# Side-chain swaps in a nanobody against a putative heavy-metal chelation protein

The site on this bacterial putative heavy-metal chelation domain-containing protein poses a mixed chemical problem. Nonpolar methionine, phenylalanine and proline side chains lie beside an aspartate and a basic chain end, so a binder has to cover greasy surface without leaving charges buried and unpaired. Every structure and binding outcome here comes from computation rather than measurement.

Target sequence: MSIMTEIRDMALSLAVDHPIPKIAGIVLPPFQPGEQECEDCRFMAMALEGGAAGLSYLLLPDDSADDYRRLSPQAFVGARPERYAEDFGGSDPVRNMLGLAAINAICQQVMRLTDGVPETAADSIGLMEIRDHDRVGMVGFFPPLFKYLHGSGAELVIVEKNPQLVDRYPNLPVTLDITQLKSCTKILCTSTTVLNGTLDEVLAQCRSAEHISVLGPTAGYFPDPLFARGVDVLGGRYVDDGFLLLKLIAEGKRWGGATRKLCFQKPR

Starting nanobody sequence: QVQLQESGGGLVQAGGSLRLSCAASGSPISLYLVTWYRQAPGKQREWVATMESDGSTDYASSVEGRFTLSRDNAKNTVYLQMNSLKPEDTAVYYCNLYRLGLNYWGQGTQVTVSS

Computed backbone of the complex, before any changes:
Amino acid sequence: MSIMTEIRDMALSLAVDHPIPKIAGIVLPPFQPGEQECEDCRFMAMALEGGAAGLSYLLLPDDSADDYRRLSPQAFVGARPERYAEDFGGSDPVRNMLGLAAINAICQQVMRLTDGVPETAADSIGLMEIRDHDRVGMVGFFPPLFKYLHGSGAELVIVEKNPQLVDRYPNLPVTLDITQLKSCTKILCTSTTVLNGTLDEVLAQCRSAEHISVLGPTAGYFPDPLFARGVDVLGGRYVDDGFLLLKLIAEGKRWGGATRKLCFQKPR
Amino acid sequence: QVQLQESGGGLVQAGGSLRLSCAASGSPISLYLVTWYRQAPGKQREWVATMESDGSTDYASSVEGRFTLSRDNAKNTVYLQMNSLKPEDTAVYYCNLYRLGLNYWGQGTQVTVSS
């Protein structure tokens, strides 16, 4: 069972057990194929009646651009988010993008109904408790981690899928070789590995790790499937005001003010 | 709404055994991450052992090899079998059930190990 299908099934089970409103709106920012410098411009959102919402990320190959552009935001209004959550874990990147937004919206609606939001936003990288003897594996690129390594004896390896990033940062320990994670004591992994279907492969390399954090704004779901896989911290964004979120994204503005940090720690 | 009750504590001599129970009602216990903690007087609560929903287990180094988790789904109960008990195992033992951002705690059960 893949992590994607477990997250999907969790969200669909929640939608059976709890009242989930219909979709009130969706925002789909312009998609330009290729590399973009503005990361905030690559997020979309789906809002439910009542203001719960889910973020997703435009992790789309270039040949999905026409399928993305054919989406009509009005066609989503009044639909059940479960309809889109069902598609998560398939082969269609656009359906996976929409499915993740729906899953996050469902989960965050349930967080509102059950008071299941963690009490405080924590310093998610600080929870790793990096020590001088650690070997830290970074999957994805997290510049804030560098300050925790500065002045310490901890080693760093950065695992990326994009060969261009290896060449772009020749002074950083970037590798394409995922097996370098096997010797890491601490792991920091981007939540986009859930969306692109690679998290299970990453975790298979991390069996010796003392601590595994998965972080990123699209980690707006409950952590239970990831905790079962040995993840210790899941950090993302909780949407306080879904309608403000849609507006800010539509206007090309920074949207962090419509959200707050969401950080689940595995009970220990 | 799930509710839980710990039981099985008591007074035992060093080297002895006890079995603690964490009985749940209102929801299948197998859906939960089930964690035992303990707290001795004047000390912080410490992690003892965890059972995942799939039945896999993990233990604190201080108890590994001596304590064993098990689950009986028909009785909706997780057990902590404590063997080779030592005076330093003396504490109130708490069961925690975690699912979907929510934590449920019992009142605790006292374990006292005399030398």
């Amino acid at each position: 069972m893949s992590i994607m299908t477990e997250i999907r099934d969790m969200a669909l089970s929640l939608a059976v057990d709890h009242p989930i409103p219909k979709i009130a709106g969706i925002v789909l920012p312009p998609f330009q194929p290729g590399e973009q410098e503005c990361e905030d411009c690559r997020f979309m959102a789906m809002a439910l009646e009542g203001g719960a919402a889910g973020l997703s990320y435009l992790l789309l190959p270039d040949d999905s651009a026409d399928d993305y552009r054919r989406l009509s935001p009005q066609a989503f209004v009044g639909a059940r988010p479960e309809r889109y959550a069902e598609d998560f874990g398939g082969s269609d990147p656009v359906r996976n993008m929409l499915g993740l937004a729906a899953i996050n919206a469902i989960c965050q609606q349930v967080m509102r109904l059950t008071d299941g939001v963690p009490e405080t936003a924590a310093d998610s990288i600080g929870l790793m408790e990096i020590r001088d003897h650690d070997r830290v594996g970074m999957v994805g690129f997290f510049p804030p981690l560098f300050k925790y390594l500065h002045g310490s004896g901890a080693e760093l390896v950065i695992v990326e899928k994009n060969p261009q990033l290896v060449d772009r940062y020749p002074n950083l320990p970037v590798t394409l070789d995922i097996t370098q994670l096997k010797s890491c004591t601490k792991i920091l992994c981007t939540s986009t590995t859930v969306l692109n279907g690679t998290l299970d492969e990453v975790l298979a390399q991390c069996r010796s790790a003392e601590h595994i954090s998965v972080l990123g704004p699209t980690a707006g779901y409950f952590p239970d499937p990831l905790f079962a896989r040995g993840v210790d911290v899941l950090g993302g964004r909780y949407v306080d005001d879904g309608f403000l979120l849609l507006k800010l994204i539509a206007e090309g503005k920074r949207w962090g003010g419509a959200t707050r940090k969401l950080c689940f720690q595995k009970p220990r | 709404q799930v509710q839980l009750q710990e039981s099985g504590g008591g007074l035992v001599q060093a080297g002895g055994s006890l079995r603690l129970s964490c009985a749940a009602s209102g929801s299948p216990i197998s859906l939960y991450l089930v964690t035992w903690y303990r707290q001795a007087p004047g000390k912080q609560r410490e992690w003892v052992a965890t059972m995942e929903s799939d039945g896999s287990t993990d233990y604190a180094s201080s108890v590994e090899g001596r304590f064993t988790l098990s689950r009986d789904n028909a009785k909706n109960t997780v057990y902590l079998q404590m063997n080779s008990l030592k005076p330093e195992d003396t504490a109130v033992y708490y069961c925690n059930l975690y699912r979907l951002g929510l934590n449920y705690w019992g009142q605790g059960t006292q374990v006292t190990v005399s030398s």

Numbering is sequential along each chain, not by an antibody scheme. Initially, binder Y37, W47 and D58 gather around target R268, while binder L33 and E52 meet target K266. From CDR3, Y98 and L100 cover nonpolar target surface. Each variant is compared with the parent sequence, meaning the best design so far.

(1) Where Y98W and G101T are made together in CDR3, predicted affinity falls steeply. In the parent, Y98 rests against target F227 and P267, and G101 grazes target G116, F222, D224 and F264. The variant yields no reliable model of the complex. Both swaps add bulk, so crowding is plausible, but neither can be blamed alone. Both are dropped.

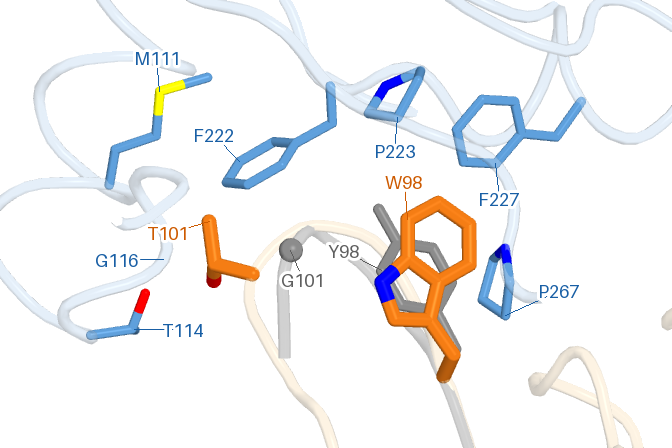
Y98W and G101T overlaid on the parent's pose near target F222, F227 and P267, with old side chains gray, new ones orange and target residues blue. Here and below, any dashes link polar atoms that lie close in one sampled model; some don't hold up in repeat predictions, and the text doesn't count them.

(2) Predicted binding with G101E and L102Q worsens greatly. These CDR3 positions make only glancing contacts in the parent, L102 with the target loop from T114 to G116, and the variant cannot be placed with confidence. Glutamate may fit poorly beside target F222 and F264, or CDR3 may need glycine's flexibility, although L102Q could also contribute. The parent stands.

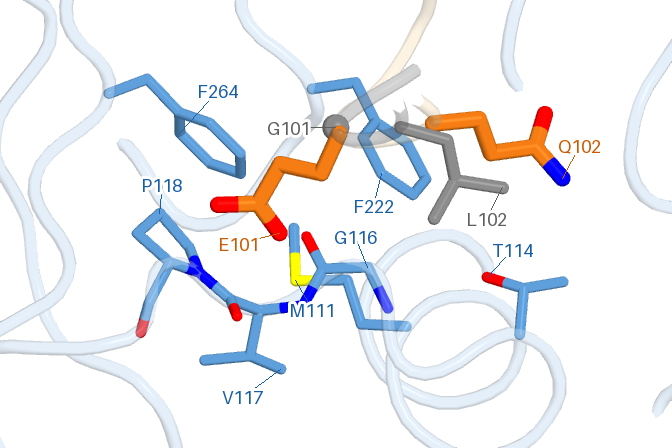
G101E and L102Q overlaid on the parent's pose near target T114, G116, F222 and F264.

(3) Applied to the parent sequence, D58E is predicted to be roughly binding-neutral. Both aspartate and glutamate at this CDR2 position form a salt bridge with target R268. The flexible arginine probably accommodates the extra methylene, suggesting that charge matters more than reach. D58 is retained.

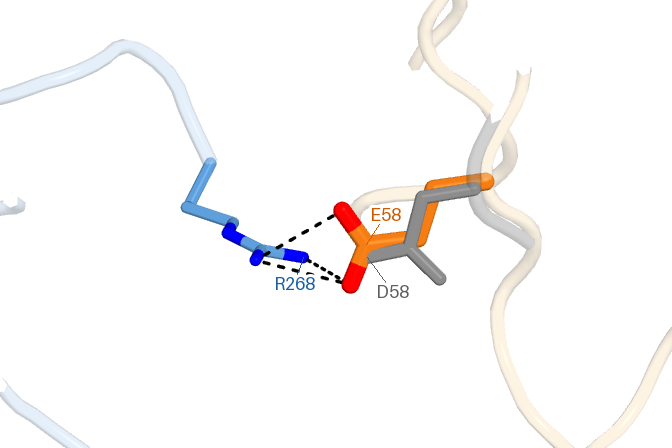
D58E beside target R268.

(4) Should E52Y and L102K be adopted, the target is expected to be held more tightly. In CDR2, Y52 replaces the salt bridge to target K266 with a hydrogen bond and lays its ring against target F227 and A228. In CDR3, where leucine only brushes the target loop, K102 lies against target T114 and hydrogen-bonds to its backbone. Binder Y37 also gains contact with target P267, and binder Y98 with target P223. Each new side chain combines nonpolar surface with a polar tip, which may suit this mixed site, but their contributions cannot be separated. Both are carried forward.

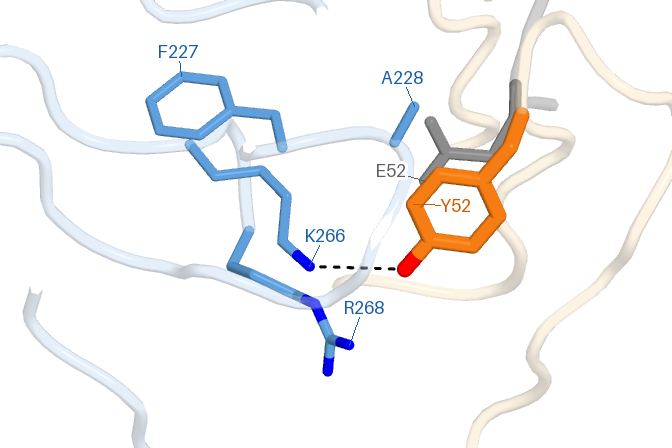
E52Y among target F227, A228, K266 and R268.

(5) L100Y improves modelled binding to the target. Leucine at this CDR3 position touches target M10 and F222 and makes a backbone hydrogen bond to target D224. Tyrosine preserves these interactions and adds packing against target L14 and D224. The longer, flat side chain appears to cover more of this largely helical, nonpolar patch. Y100 joins the parent sequence.

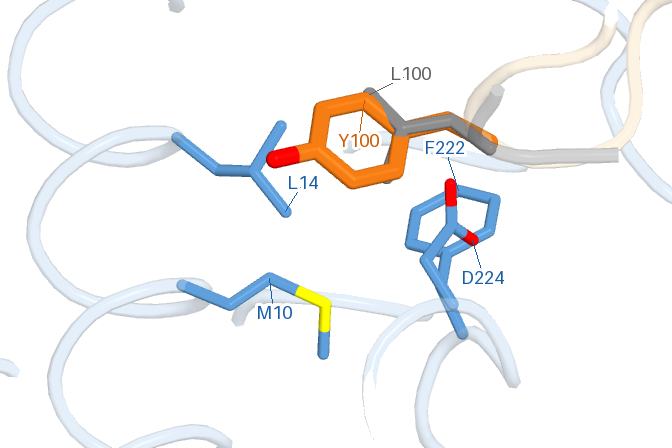
L100Y among target M10, L14, F222 and D224.

(6) The predicted outcome of R99K for engagement of the target is a loss. Arginine and lysine alike scarcely reach target D224 from this CDR3 position, so direct contacts do not explain it. Elsewhere, binder L33 loses contact with target P267, and binder K102 loses a hydrogen bond that the current parent makes to the backbone of target D115. Arginine may therefore help shape the loop. R99 stays.

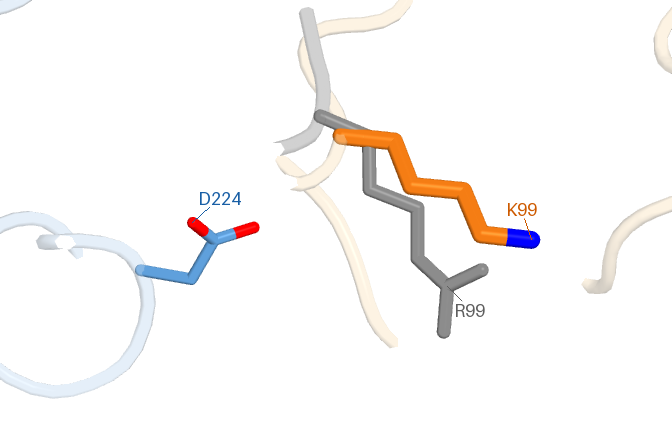
R99K beside target D224.

(7) Where Y52W and Y100W are combined, computed affinity drops sharply. In the parent, Y52 hydrogen-bonds to target K266 beside F227 and A228, while Y100 covers the patch around target M10. No dependable pose emerges for the variant. Tryptophan is bulkier and lacks the hydroxyl that can accept a hydrogen bond from lysine, but either swap could be responsible. Both tyrosines remain.

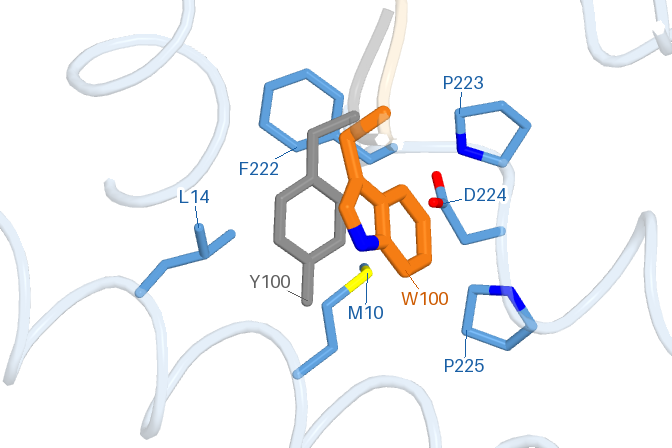
Y100W overlaid on the parent's pose near target M10, L14, F222 and D224.

(8) Modelled binding with K102G worsens greatly. Lysine lies against target T114 and hydrogen-bonds to the backbone of T114 and D115, whereas glycine keeps no consistent contact. This single swap supports a role for lysine in anchoring CDR3, probably through its amino group meeting backbone carbonyls. Glycine may also loosen the loop. K102 is kept.

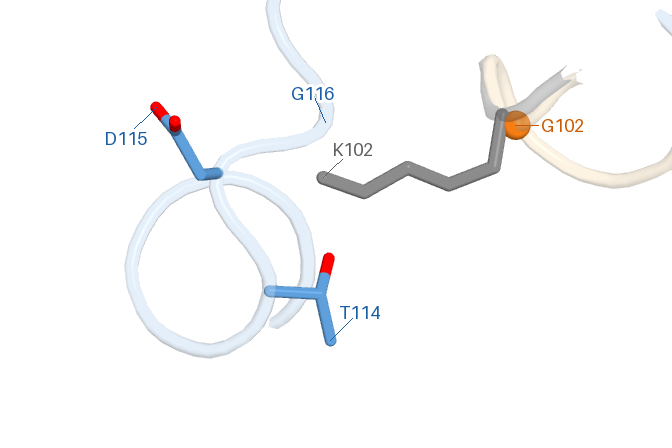
K102G beside target T114, D115 and G116.

(9) Applied to the parent sequence, T35Y strongly disfavors predicted binding. This CDR1 threonine only skims target P267, and with tyrosine the binder's placement becomes uncertain. A light contact need not mean spare room, and the large ring may crowd the target's chain end. The swap is discarded.

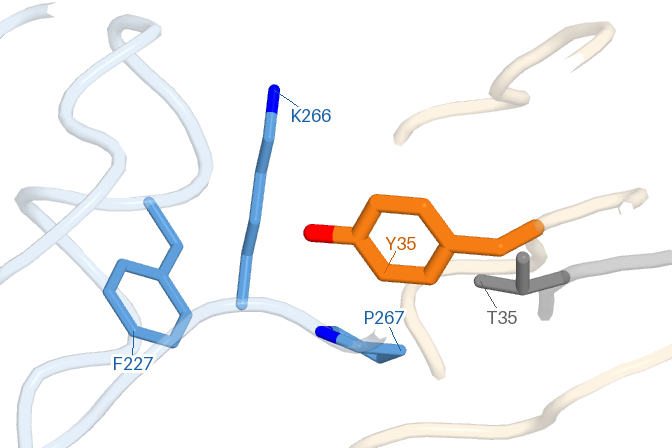
T35Y near target F227, K266 and P267.

(10) Should Y52I be adopted, the target is expected to be held far more weakly. Tyrosine offers packing against target F227 and A228 plus a hydrogen bond to K266, while the isoleucine variant has no reliable pose. Both the original glutamate and tyrosine give that lysine a polar partner, which a short, branched hydrocarbon cannot. Nonpolar character alone seems insufficient, and Y52 stays.

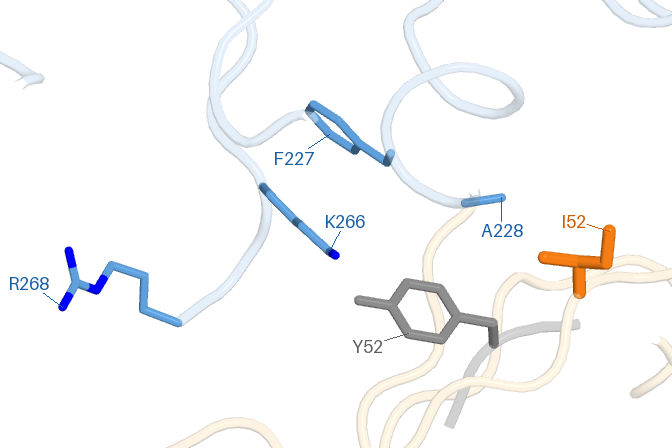
Y52I among target F227, A228, K266 and R268.

(11) T50W severely impairs modelled binding to the target. This CDR2 threonine has no persistent target contact, and the variant gives no trustworthy complex, so no lost threonine contact accounts for the result. The indole may intrude on space needed by the target or by neighboring binder side chains. T50 is retained.

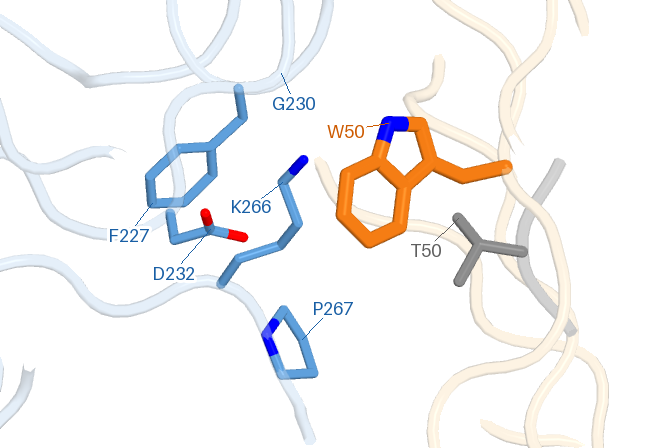
T50W near target F227, G230, D232, K266 and P267.

(12) The predicted outcome of Y100E for engagement of the target is a large loss. Tyrosine spans target M10, L14, F222 and D224, but with glutamate no pose is well supported. The swap removes the ring and would bring a negative charge onto nonpolar surface beside an aspartate. That likely mismatch fits the better showing of both leucine and tyrosine. The parent is unchanged.

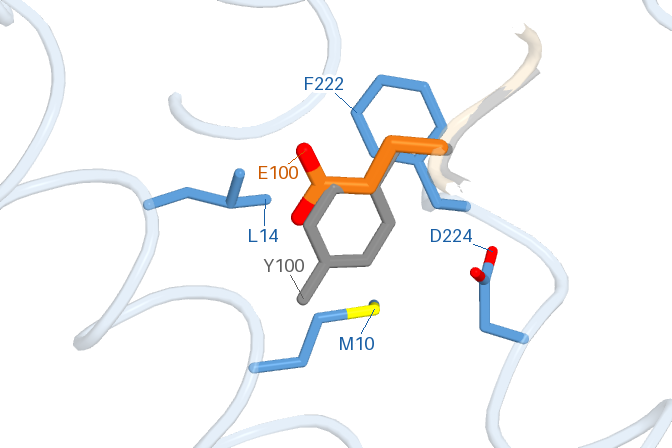
Y100E overlaid on the parent's pose near target M10, L14, F222 and D224.

(13) Where L33A and R99Y are made together, predicted affinity falls far below the parent's. L33 in CDR1 lies against target K266 and P267, while R99 only brushes target D224. The variant cannot be positioned reliably. Alanine would shrink the packing surface and tyrosine might disturb CDR3, but the two effects are unresolved. Neither swap is kept.

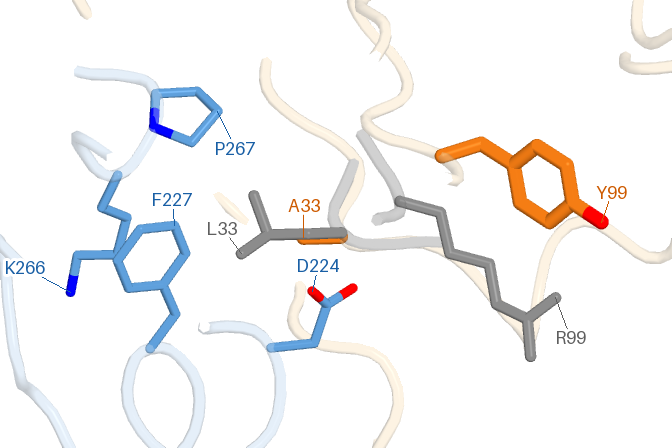
L33A and R99Y overlaid on the parent's pose near target D224, F227, K266 and P267.

(14) Computed binding with L33P and G55E worsens greatly. The pair replaces the leucine resting on target K266 and P267 and a CDR2 glycine with no lasting target contact, leaving no credible pose. Introducing proline and removing glycine both restrict the backbone, so altered loop shape could add to any lost packing. Neither swap is isolated, and both are dropped.

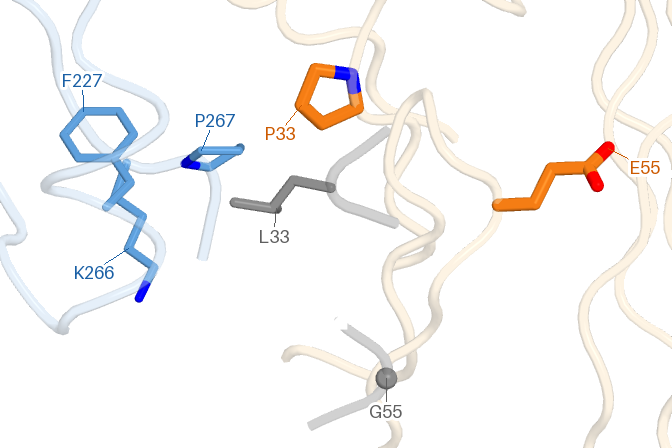
L33P and G55E with target F227, K266 and P267.

(15) Applied to the parent sequence, S53P favors predicted binding. Neither serine nor proline at this CDR2 position contacts the target consistently, and binder L33 even loses its contact with target P267, so the contacts do not explain the gain. Proline may steady the loop that presents Y52. The swap is carried forward.

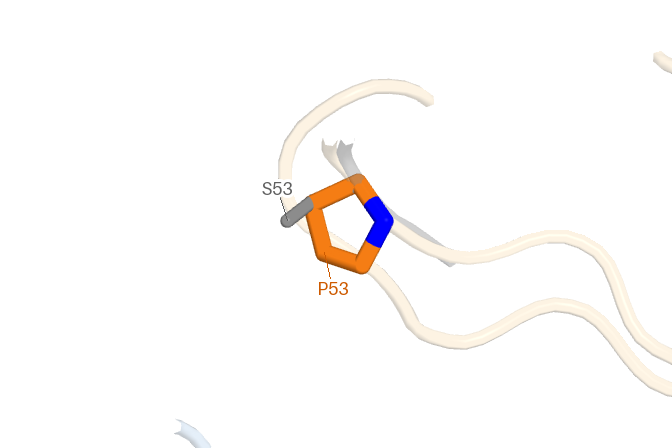
S53P in the binder, with no target residue close enough to be drawn.

The best design is variant 15, which carries E52Y, S53P, L100Y and L102K. Its interface is modelled with confidence, and its predicted binding is far better than that of the starting nanobody.

Final sequence: QVQLQESGGGLVQAGGSLRLSCAASGSPISLYLVTWYRQAPGKQREWVATMYPDGSTDYASSVEGRFTLSRDNAKNTVYLQMNSLKPEDTAVYYCNLYRYGKNYWGQGTQVTVSS

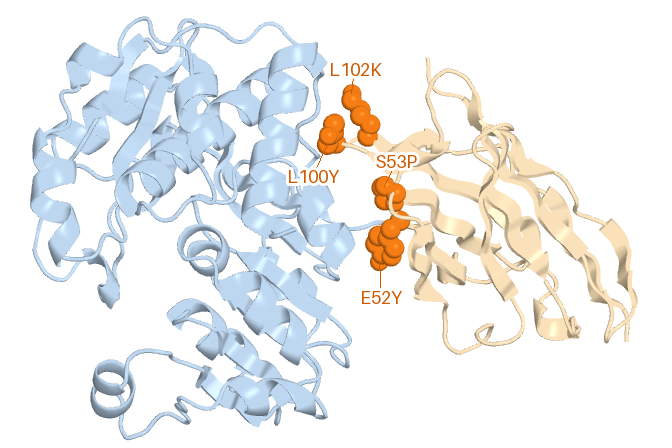
The final complex, with the target pale blue, the binder pale orange and side chains that differ from the start as orange spheres.

Against this target, the predictions favor side chains that combine packing with hydrogen bonding. Binder position 100 does best with tyrosine over target M10, L14, F222 and D224. Position 52 favors tyrosine, whose hydroxyl can partner target K266, and position 102 favors lysine reaching the backbone of target T114 and D115. Binder L33 and Y98 cover the area around target F227, K266 and P267. Framework Y37 and W47 flank target R268, which pairs about equally well with either acid at binder position 58. Binder R99 and P53 are preferred despite little or no direct contact, possibly for loop shape.

The predictions disfavor glutamate at binder position 100, isoleucine at 52, glycine at 102, lysine at 99 and large aromatic rings at 35 or 50. Keeping binder L33, G55, Y98 and G101 also looks prudent, although that evidence comes only from paired swaps.